Scientist: The target is a cytochrome c domain-containing protein from Pseudomonadota, possibly a single domain of it.

Target sequence: MKLFARTAFAAALLGSASFAGSIAPSDVQFGESGEIQASLTGVAGDAANGRKLFMNRKKGNCLACHVNTEMSEQTFHGEVGPELDGVADRYETEGLRGILVNSKMMFEGTIMPAFYKDAGYNRTLKKFIGKTILEAQEVEDVLAYLLTLKE

Starting minibinder sequence: DDDDEEEELLEEVREFLQELLEDDVDEEFDEEELEEDLLKLIQKMARANPKYAQRIYRAIYAFLSFMMDDEDLPRIAKILARVKDEVFNQ

Modelled complex:
Amino acid sequence: MKLFARTAFAAALLGSASFAGSIAPSDVQFGESGEIQASLTGVAGDAANGRKLFMNRKKGNCLACHVNTEMSEQTFHGEVGPELDGVADRYETEGLRGILVNSKMMFEGTIMPAFYKDAGYNRTLKKFIGKTILEAQEVEDVLAYLLTLKE
Amino acid sequence: DDDDEEEELLEEVREFLQELLEDDVDEEFDEEELEEDLLKLIQKMARANPKYAQRIYRAIYAFLSFMMDDEDLPRIAKILARVKDEVFNQ
Repeated sequence: MKLFARTAFAAALLGSASFAGSIAPSDVQFGESGEIQASLTGVAGDAANGRKLFMNRKKGNCLACHVNTEMSEQTFHGEVGPELDGVADRYETEGLRGILVNSKMMFEGTIMPAFYKDAGYNRTLKKFIGKTILEAQEVEDVLAYLLTLKE
Repeated sequence: DDDDEEEELLEEVREFLQELLEDDVDEEFDEEELEEDLLKLIQKMARANPKYAQRIYRAIYAFLSFMMDDEDLPRIAKILARVKDEVFNQ
């Protein structure tokens, strides 16, 4: 009997996160409250890159609507959306992932765009039909950055 | 008290944007109605707190520039410019 097979299962579980691909936008599984349990990529987010994407006007563009005092070097912070100071204390990882991917699944009527949606645009954001504002790993990177915003 | 008034006005801004940005509809926005509603809202905010109104106007401008399709941007930009001139440029 091969004791080796049980060790291979454990090793495979530890290493299998390196398999192919990201979850396609149409395959994302939302919980009842709009939360997303699974990483889009299985690869840990890079918070430093997430910070850059957060302020990039062609990507996250989050400062257009959100105050974020961690970014005090940026001179314009919009106030239409809620402050993001301490956001990691208000939401779980799974909730924040859901909000980034498609906040309309959690907040009916929100004006926050879905950053990982590539279809269903009828009036606004039609330039994202067939693509997303953030790539899957970019969503995970922004998520990693948001999780550093603790009081 | 000032915080309560500003929050009520900010909620009016969110409702205005929600109506303008409805994804489920395939209808053109009404330029005159949009300008009238936005002007009334920004004027109301400016009477309460002029600096706050200016920051909210800038946020609306930045957000709509990102959200609206290229074919609508020139019309939106003209509306925003007229509102800015009417409320902030005396």

Colleague: All structures and binding effects here are inferred by computation rather than observed.

Scientist: The first mutant changes the binder's Gln18 to His and Glu71 to Tyr. What happens?

Colleague: Gln18, on helix 1, lies against target Gly109 and hydrogen-bonds to its backbone, while Glu71, in a loop, grazes target Lys126. Computed binding goes down sharply. The binder cannot be placed reliably, so neither substitution can be singled out, and we keep the starting sequence as the working design.

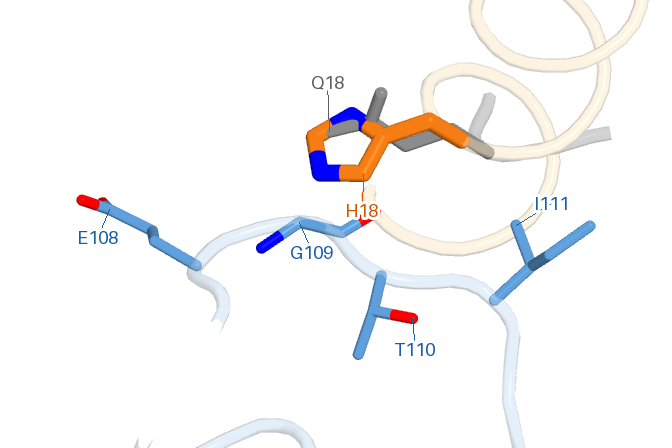
Gln18 to His, overlaid on the earlier pose near target Gly109 and Ile111, with the old side chain gray, the new one orange and target residues blue. The close-ups each come from a single predicted structure, whose polar contacts are dashed; the text counts only contacts that most of the models share.

Scientist: What about Val25 to Asp?

Colleague: Val25, also on helix 1, only brushes target Arg123. The modelled interaction is essentially unchanged. Asp sits loosely by target Asn122 and Arg123 without forming a salt bridge, so a nearby opposite charge seems insufficient. Val stays.

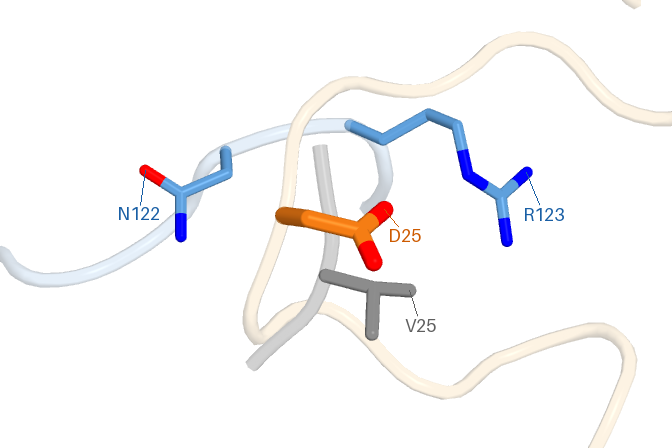
Val25 to Asp, beside target Asn122 and Arg123.

Scientist: And Gln18 to Arg?

Colleague: That replaces the side chain bonded to the backbone of target Gly109. Computed binding goes up, and this becomes the working design. Arg keeps the bond and also reaches target Ile111, probably because its long stem can cover a hydrophobic surface while its tip donates hydrogen bonds. Elsewhere, binder Ala62 meets target Ala64, and binder Tyr52 leaves target Glu79.

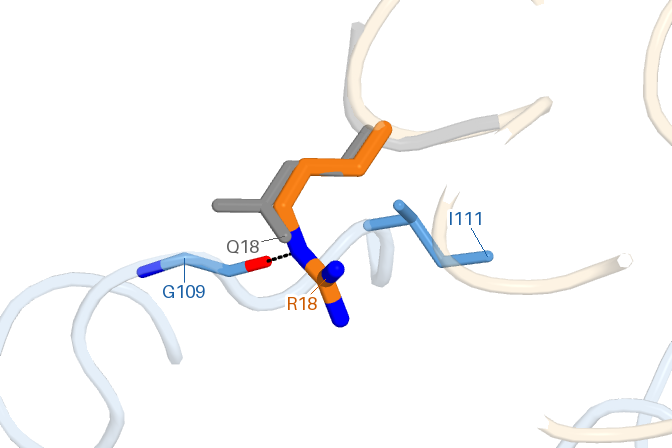
Gln18 to Arg, with target Gly109 and Ile111.

Scientist: What does Phe29 to Ala do?

Colleague: Phe29 sits in a binder loop, in marginal contact with target Arg123. The modelled interaction gets much weaker, so Phe is retained. No dependable pose emerges, and such a small contact doesn't explain the loss. The ring may support the binder's own fold.

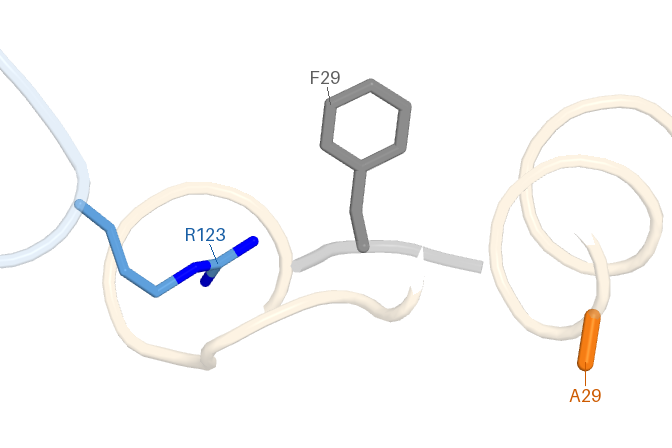
Phe29 to Ala, overlaid on the earlier pose near target Arg123.

Scientist: How does Ala62 to Tyr fare?

Colleague: Ala62, on helix 3, rests against target Ala64. With this substitution the modelled interaction gets stronger, and it joins Arg18 in the working design. Tyr spans target Arg57, Ala64 and Phe76, while binder Phe66 gains contact with target Lys58. The ring likely fills space that a methyl group leaves empty, offering a flat face to both aromatic and arginine side chains.

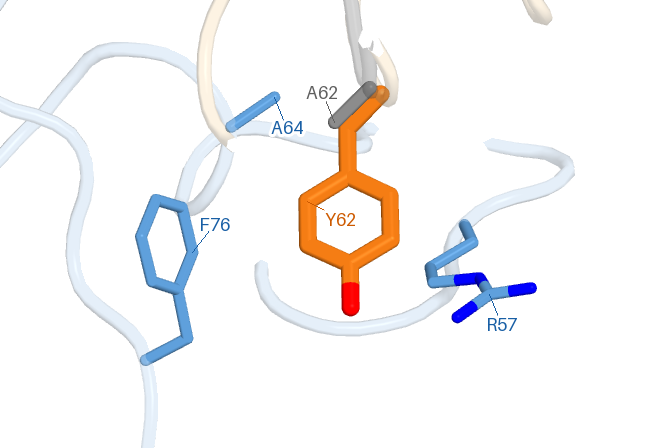
Ala62 to Tyr, among target Arg57, Ala64 and Phe76.

Scientist: Suppose we change Leu17 to Tyr.

Colleague: Leu17, on helix 1, makes a hydrophobic contact with target Ile111. Computed binding goes down a long way, and we keep Leu. Tyr touches both Ile111 and Val80 on the target, but contacts along the helix rearrange: binder Arg18 no longer lies against target Gly109, and binder Leu20 loses a hydrogen bond to target Arg123. The bulkier ring may push the helix out of position.

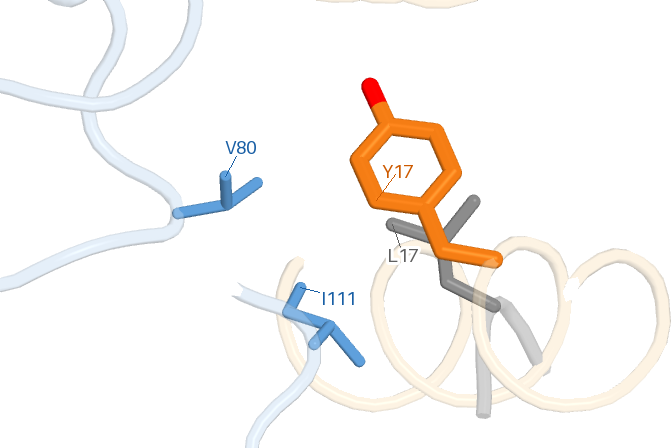
Leu17 to Tyr, next to target Val80 and Ile111.

Scientist: What comes of Arg58 to Lys?

Colleague: Arg58, on helix 3, leans on target Phe76. Computed binding holds steady. Lys makes the same contact, suggesting that arginine's particular tip is unnecessary here. The working design still has Arg.

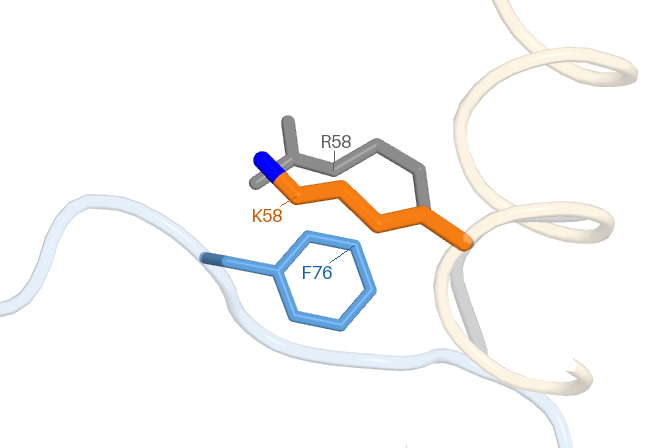
Arg58 to Lys, against target Phe76.

Scientist: Take Asp23 to Glu together with Arg55 to Ser.

Colleague: In the working design, Asp23 on helix 1 touches target Tyr121 and Asn122 and hydrogen-bonds to the target backbone from Asn122 to Thr124. Arg55, on helix 3, forms a salt bridge with target Glu79. The modelled interaction gets weaker, and the pair is dropped. Glu23 merely skims target Arg123, and Ser55 has no charge to pair with Glu79. Glu may be too long for Asp's bonding geometry, but either loss could account for the result.

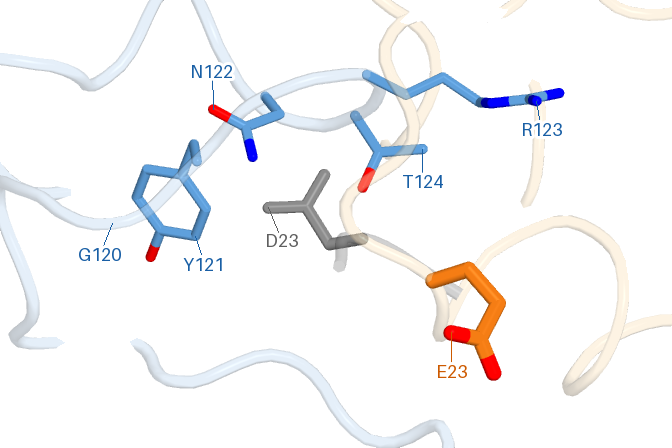
Asp23 to Glu, by the target stretch from Gly120 to Thr124.

Scientist: How about Arg58 to Tyr with Glu71 to Pro?

Colleague: Arg58 contacts target Phe76, and Glu71 by now forms a salt bridge with target Lys126. Computed binding goes down steeply, so neither is adopted. There is no trustworthy pose to inspect. Pro removes a charge and constrains the loop, while Tyr adds a rigid ring, and their effects can't be separated.

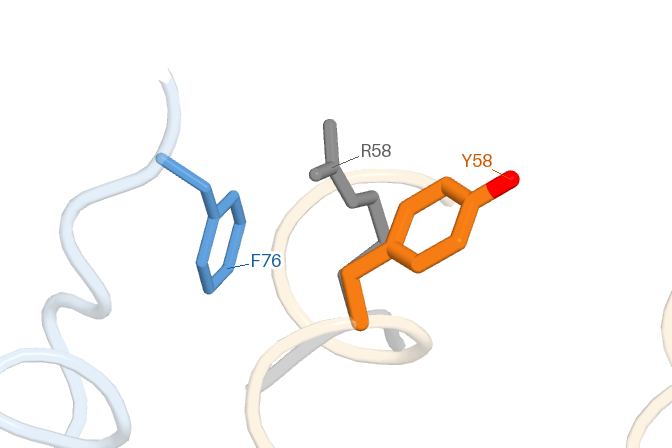
Arg58 to Tyr, near target Phe76.

Scientist: What if Phe63 goes to Leu?

Colleague: Phe63, on helix 3, covers target Cys65, Ile111 and Pro113. The modelled interaction stays about level. Leu holds only Cys65, and binder Phe66 slips off target Leu125, though a new salt bridge between binder Asp70 and target Lys127 may compensate. Phe remains in place.

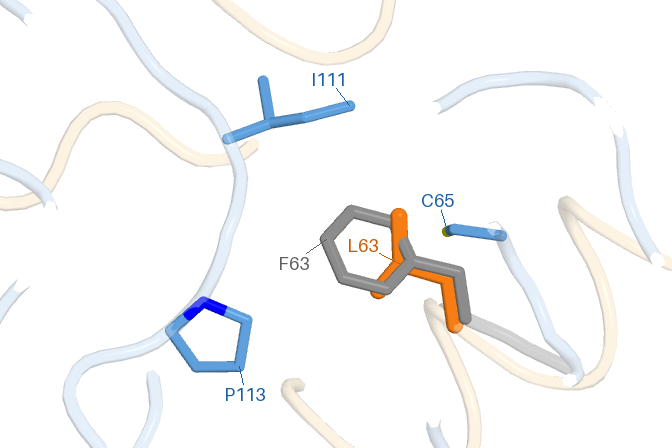
Phe63 to Leu, with target Cys65, Ile111 and Pro113.

Scientist: And Ile56 to Val?

Colleague: Ile56, on the same helix, lightly touches target Glu79 and Val80 at this stage. Computed binding hardly moves. The shorter Val has no lasting contact with the target, which suggests this position contributes little. We stay with Ile.

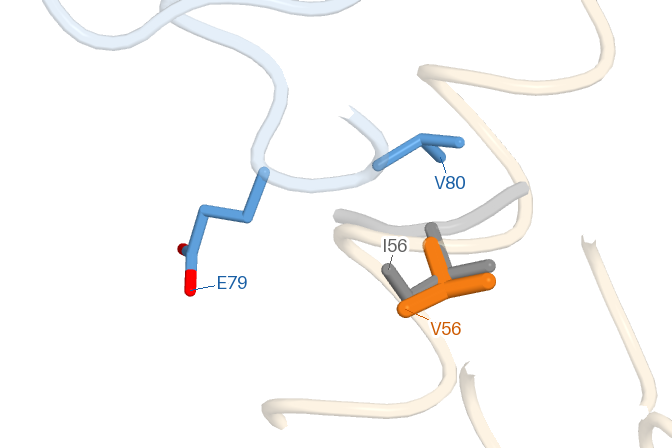
Ile56 to Val, near target Glu79 and Val80.

Scientist: What is the effect of Phe66 to Ala?

Colleague: Phe66, on helix 3, nestles among target Lys58, Asn61, Leu125 and Ile133. The modelled interaction gets far weaker, and the mutant is set aside. Ala loses those side-chain contacts and has only a hydrogen bond from its backbone to target Lys127. Binder Leu20 and Asp23 lose contacts too, so emptying this site probably shifts how the whole binder sits.

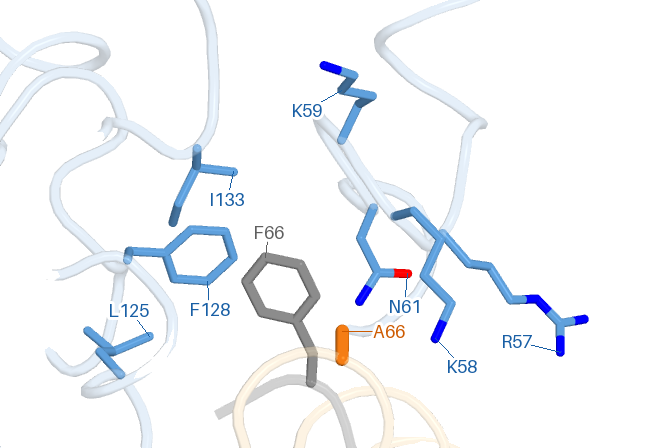
Phe66 to Ala, amid target residues including Lys58, Asn61, Leu125 and Ile133.

Scientist: What happens with Arg58 to Ile?

Colleague: Again the starting contact is with target Phe76. There is no real change in computed binding. Ile also rests on that ring, so hydrocarbon contact appears sufficient without a positive charge. Arg is carried on.

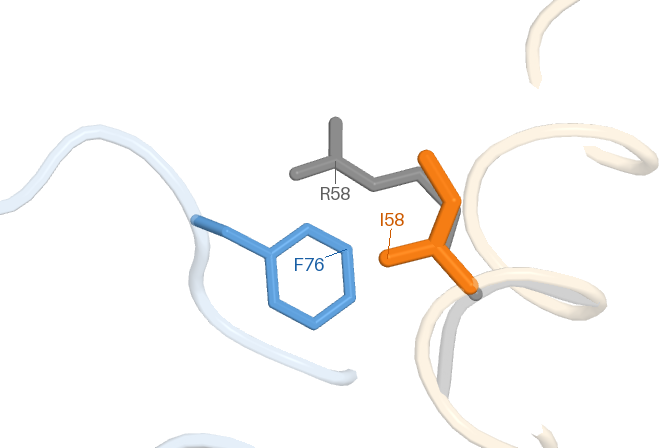
Arg58 to Ile, beside target Phe76.

Scientist: And Phe66 to Leu?

Colleague: This replaces the ring lying among target Lys58, Asn61, Leu125 and Ile133. Computed binding goes down heavily, so Phe stays. Leu keeps three of those partners, missing Leu125, yet binder Leu20 and Asp23 lose contacts much as they do with Ala. Hydrophobicity alone seems inadequate, and the site probably needs the ring's size and flat shape.

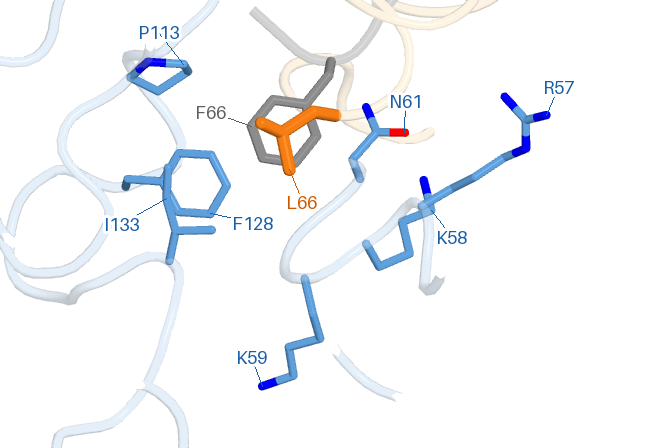
Phe66 to Leu, with target residues including Lys58, Asn61 and Ile133.

Scientist: Consider Asp24 to Val combined with Val25 to Asp.

Colleague: These helix 1 neighbours make only glancing contacts, Asp24 with target Asn122 and Val25 with target Arg123. The modelled interaction gets stronger, and both enter the working design. Val24 lies against target Arg123 and Thr124. Asp25 touches target Asn122 and hydrogen-bonds to the backbone of Arg123 and Thr124, as well as to the Thr124 side chain. Binder Asp23 gives up contacts, so Asp25 seems to take over its hold on this loop, where a carboxylate suits backbone NH groups. Asp25 alone made no difference in an earlier design and Val24 is untested alone, so the credit goes to the pair.

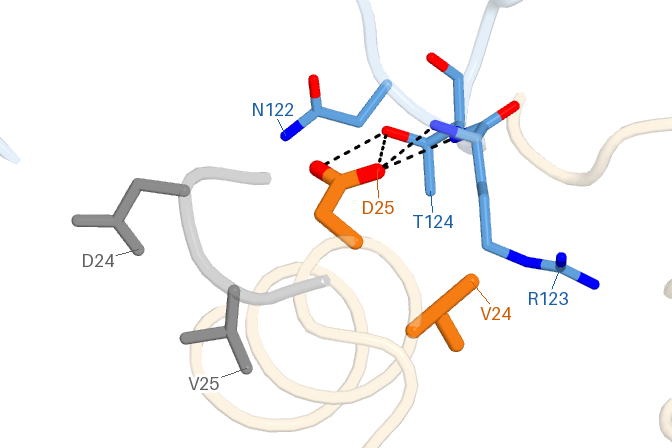
Asp24 to Val and Val25 to Asp, by target Asn122, Arg123 and Thr124, with the old binder overlaid on the new pose.

Scientist: Where does Ala59 to Leu lead?

Colleague: Ala59, on helix 3, sits just within reach of target Ala64, Phe76, Gly78 and Val80. Computed binding goes down, and Ala is kept. Leu presses on target Gly78 and Val80, while binder Glu27 loses target Arg123 and binder Tyr52 loses target Glu79. A bulky nonpolar group may crowd this loop's backbone without satisfying its polar atoms.

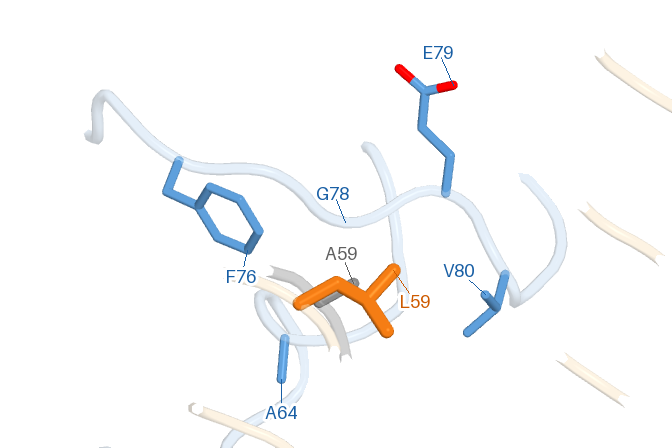
Ala59 to Leu, among target Ala64, Phe76, Gly78 and Val80.

Scientist: What about Arg58 to Lys in the current working design?

Colleague: Arg58 still lies on target Phe76. The modelled interaction is much the same. Lys preserves the contact as before, and isn't taken forward.

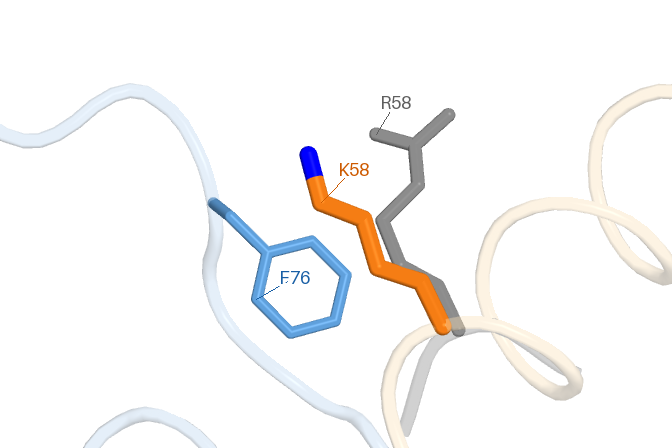
Arg58 to Lys, alongside target Phe76.

Scientist: And Ala59 to Asn?

Colleague: That is the small residue facing target Ala64, Phe76, Gly78 and Val80. Computed binding is about even, so Ala stays. Asn touches target Gly78 and Val80 and hydrogen-bonds to the backbone of target Ala64, Glu79 and Val80. Those bonds may just repay the cost of burying a larger, polar group, a return that Leu cannot offer.

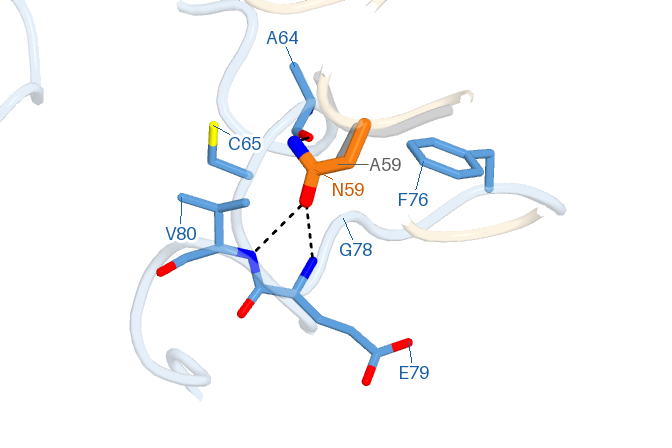
Ala59 to Asn, near target Ala64, Gly78, Glu79 and Val80.

Scientist: Which design is best overall?

Colleague: The one carrying Gln18 to Arg, Asp24 to Val, Val25 to Asp and Ala62 to Tyr. Its modelled interaction is far stronger than the starting design's, and its interface is predicted with confidence.

Final sequence: DDDDEEEELLEEVREFLRELLEDVDDEEFDEEELEEDLLKLIQKMARANPKYAQRIYRAIYYFLSFMMDDEDLPRIAKILARVKDEVFNQ

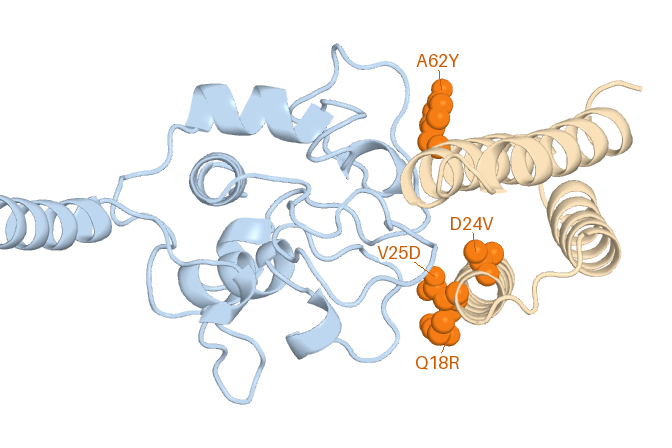
The whole final complex, with the target pale blue, the binder pale orange and side chains that differ from the start as orange spheres.

Scientist: So what does this target want from a binder?

Colleague: The predictions favor two helices gripping mostly loops. On binder helix 1, they favor Leu17 against target Ile111, a long hydrogen-bond donor such as Arg18 at target Gly109, and Val24 with Asp25 along target Asn122 to Thr124. On helix 3, they favor aromatic rings: Tyr62 by target Arg57 and Phe76, and Phe66 between target Lys58, Asn61, Leu125 and Ile133. Binder Arg14 at target Val80, Met67 at target Leu125, and the salt bridges from Arg55 to target Glu79 and Glu71 to target Lys126 also feature, though none is tested alone.

There is latitude at binder positions 56, 58 and 63, and position 59 accepts Ala or Asn. The predictions argue against shrinking Phe66, trimming Phe29 to Ala, or placing Tyr at 17 or Leu at 59, even where the larger side chain adds contacts.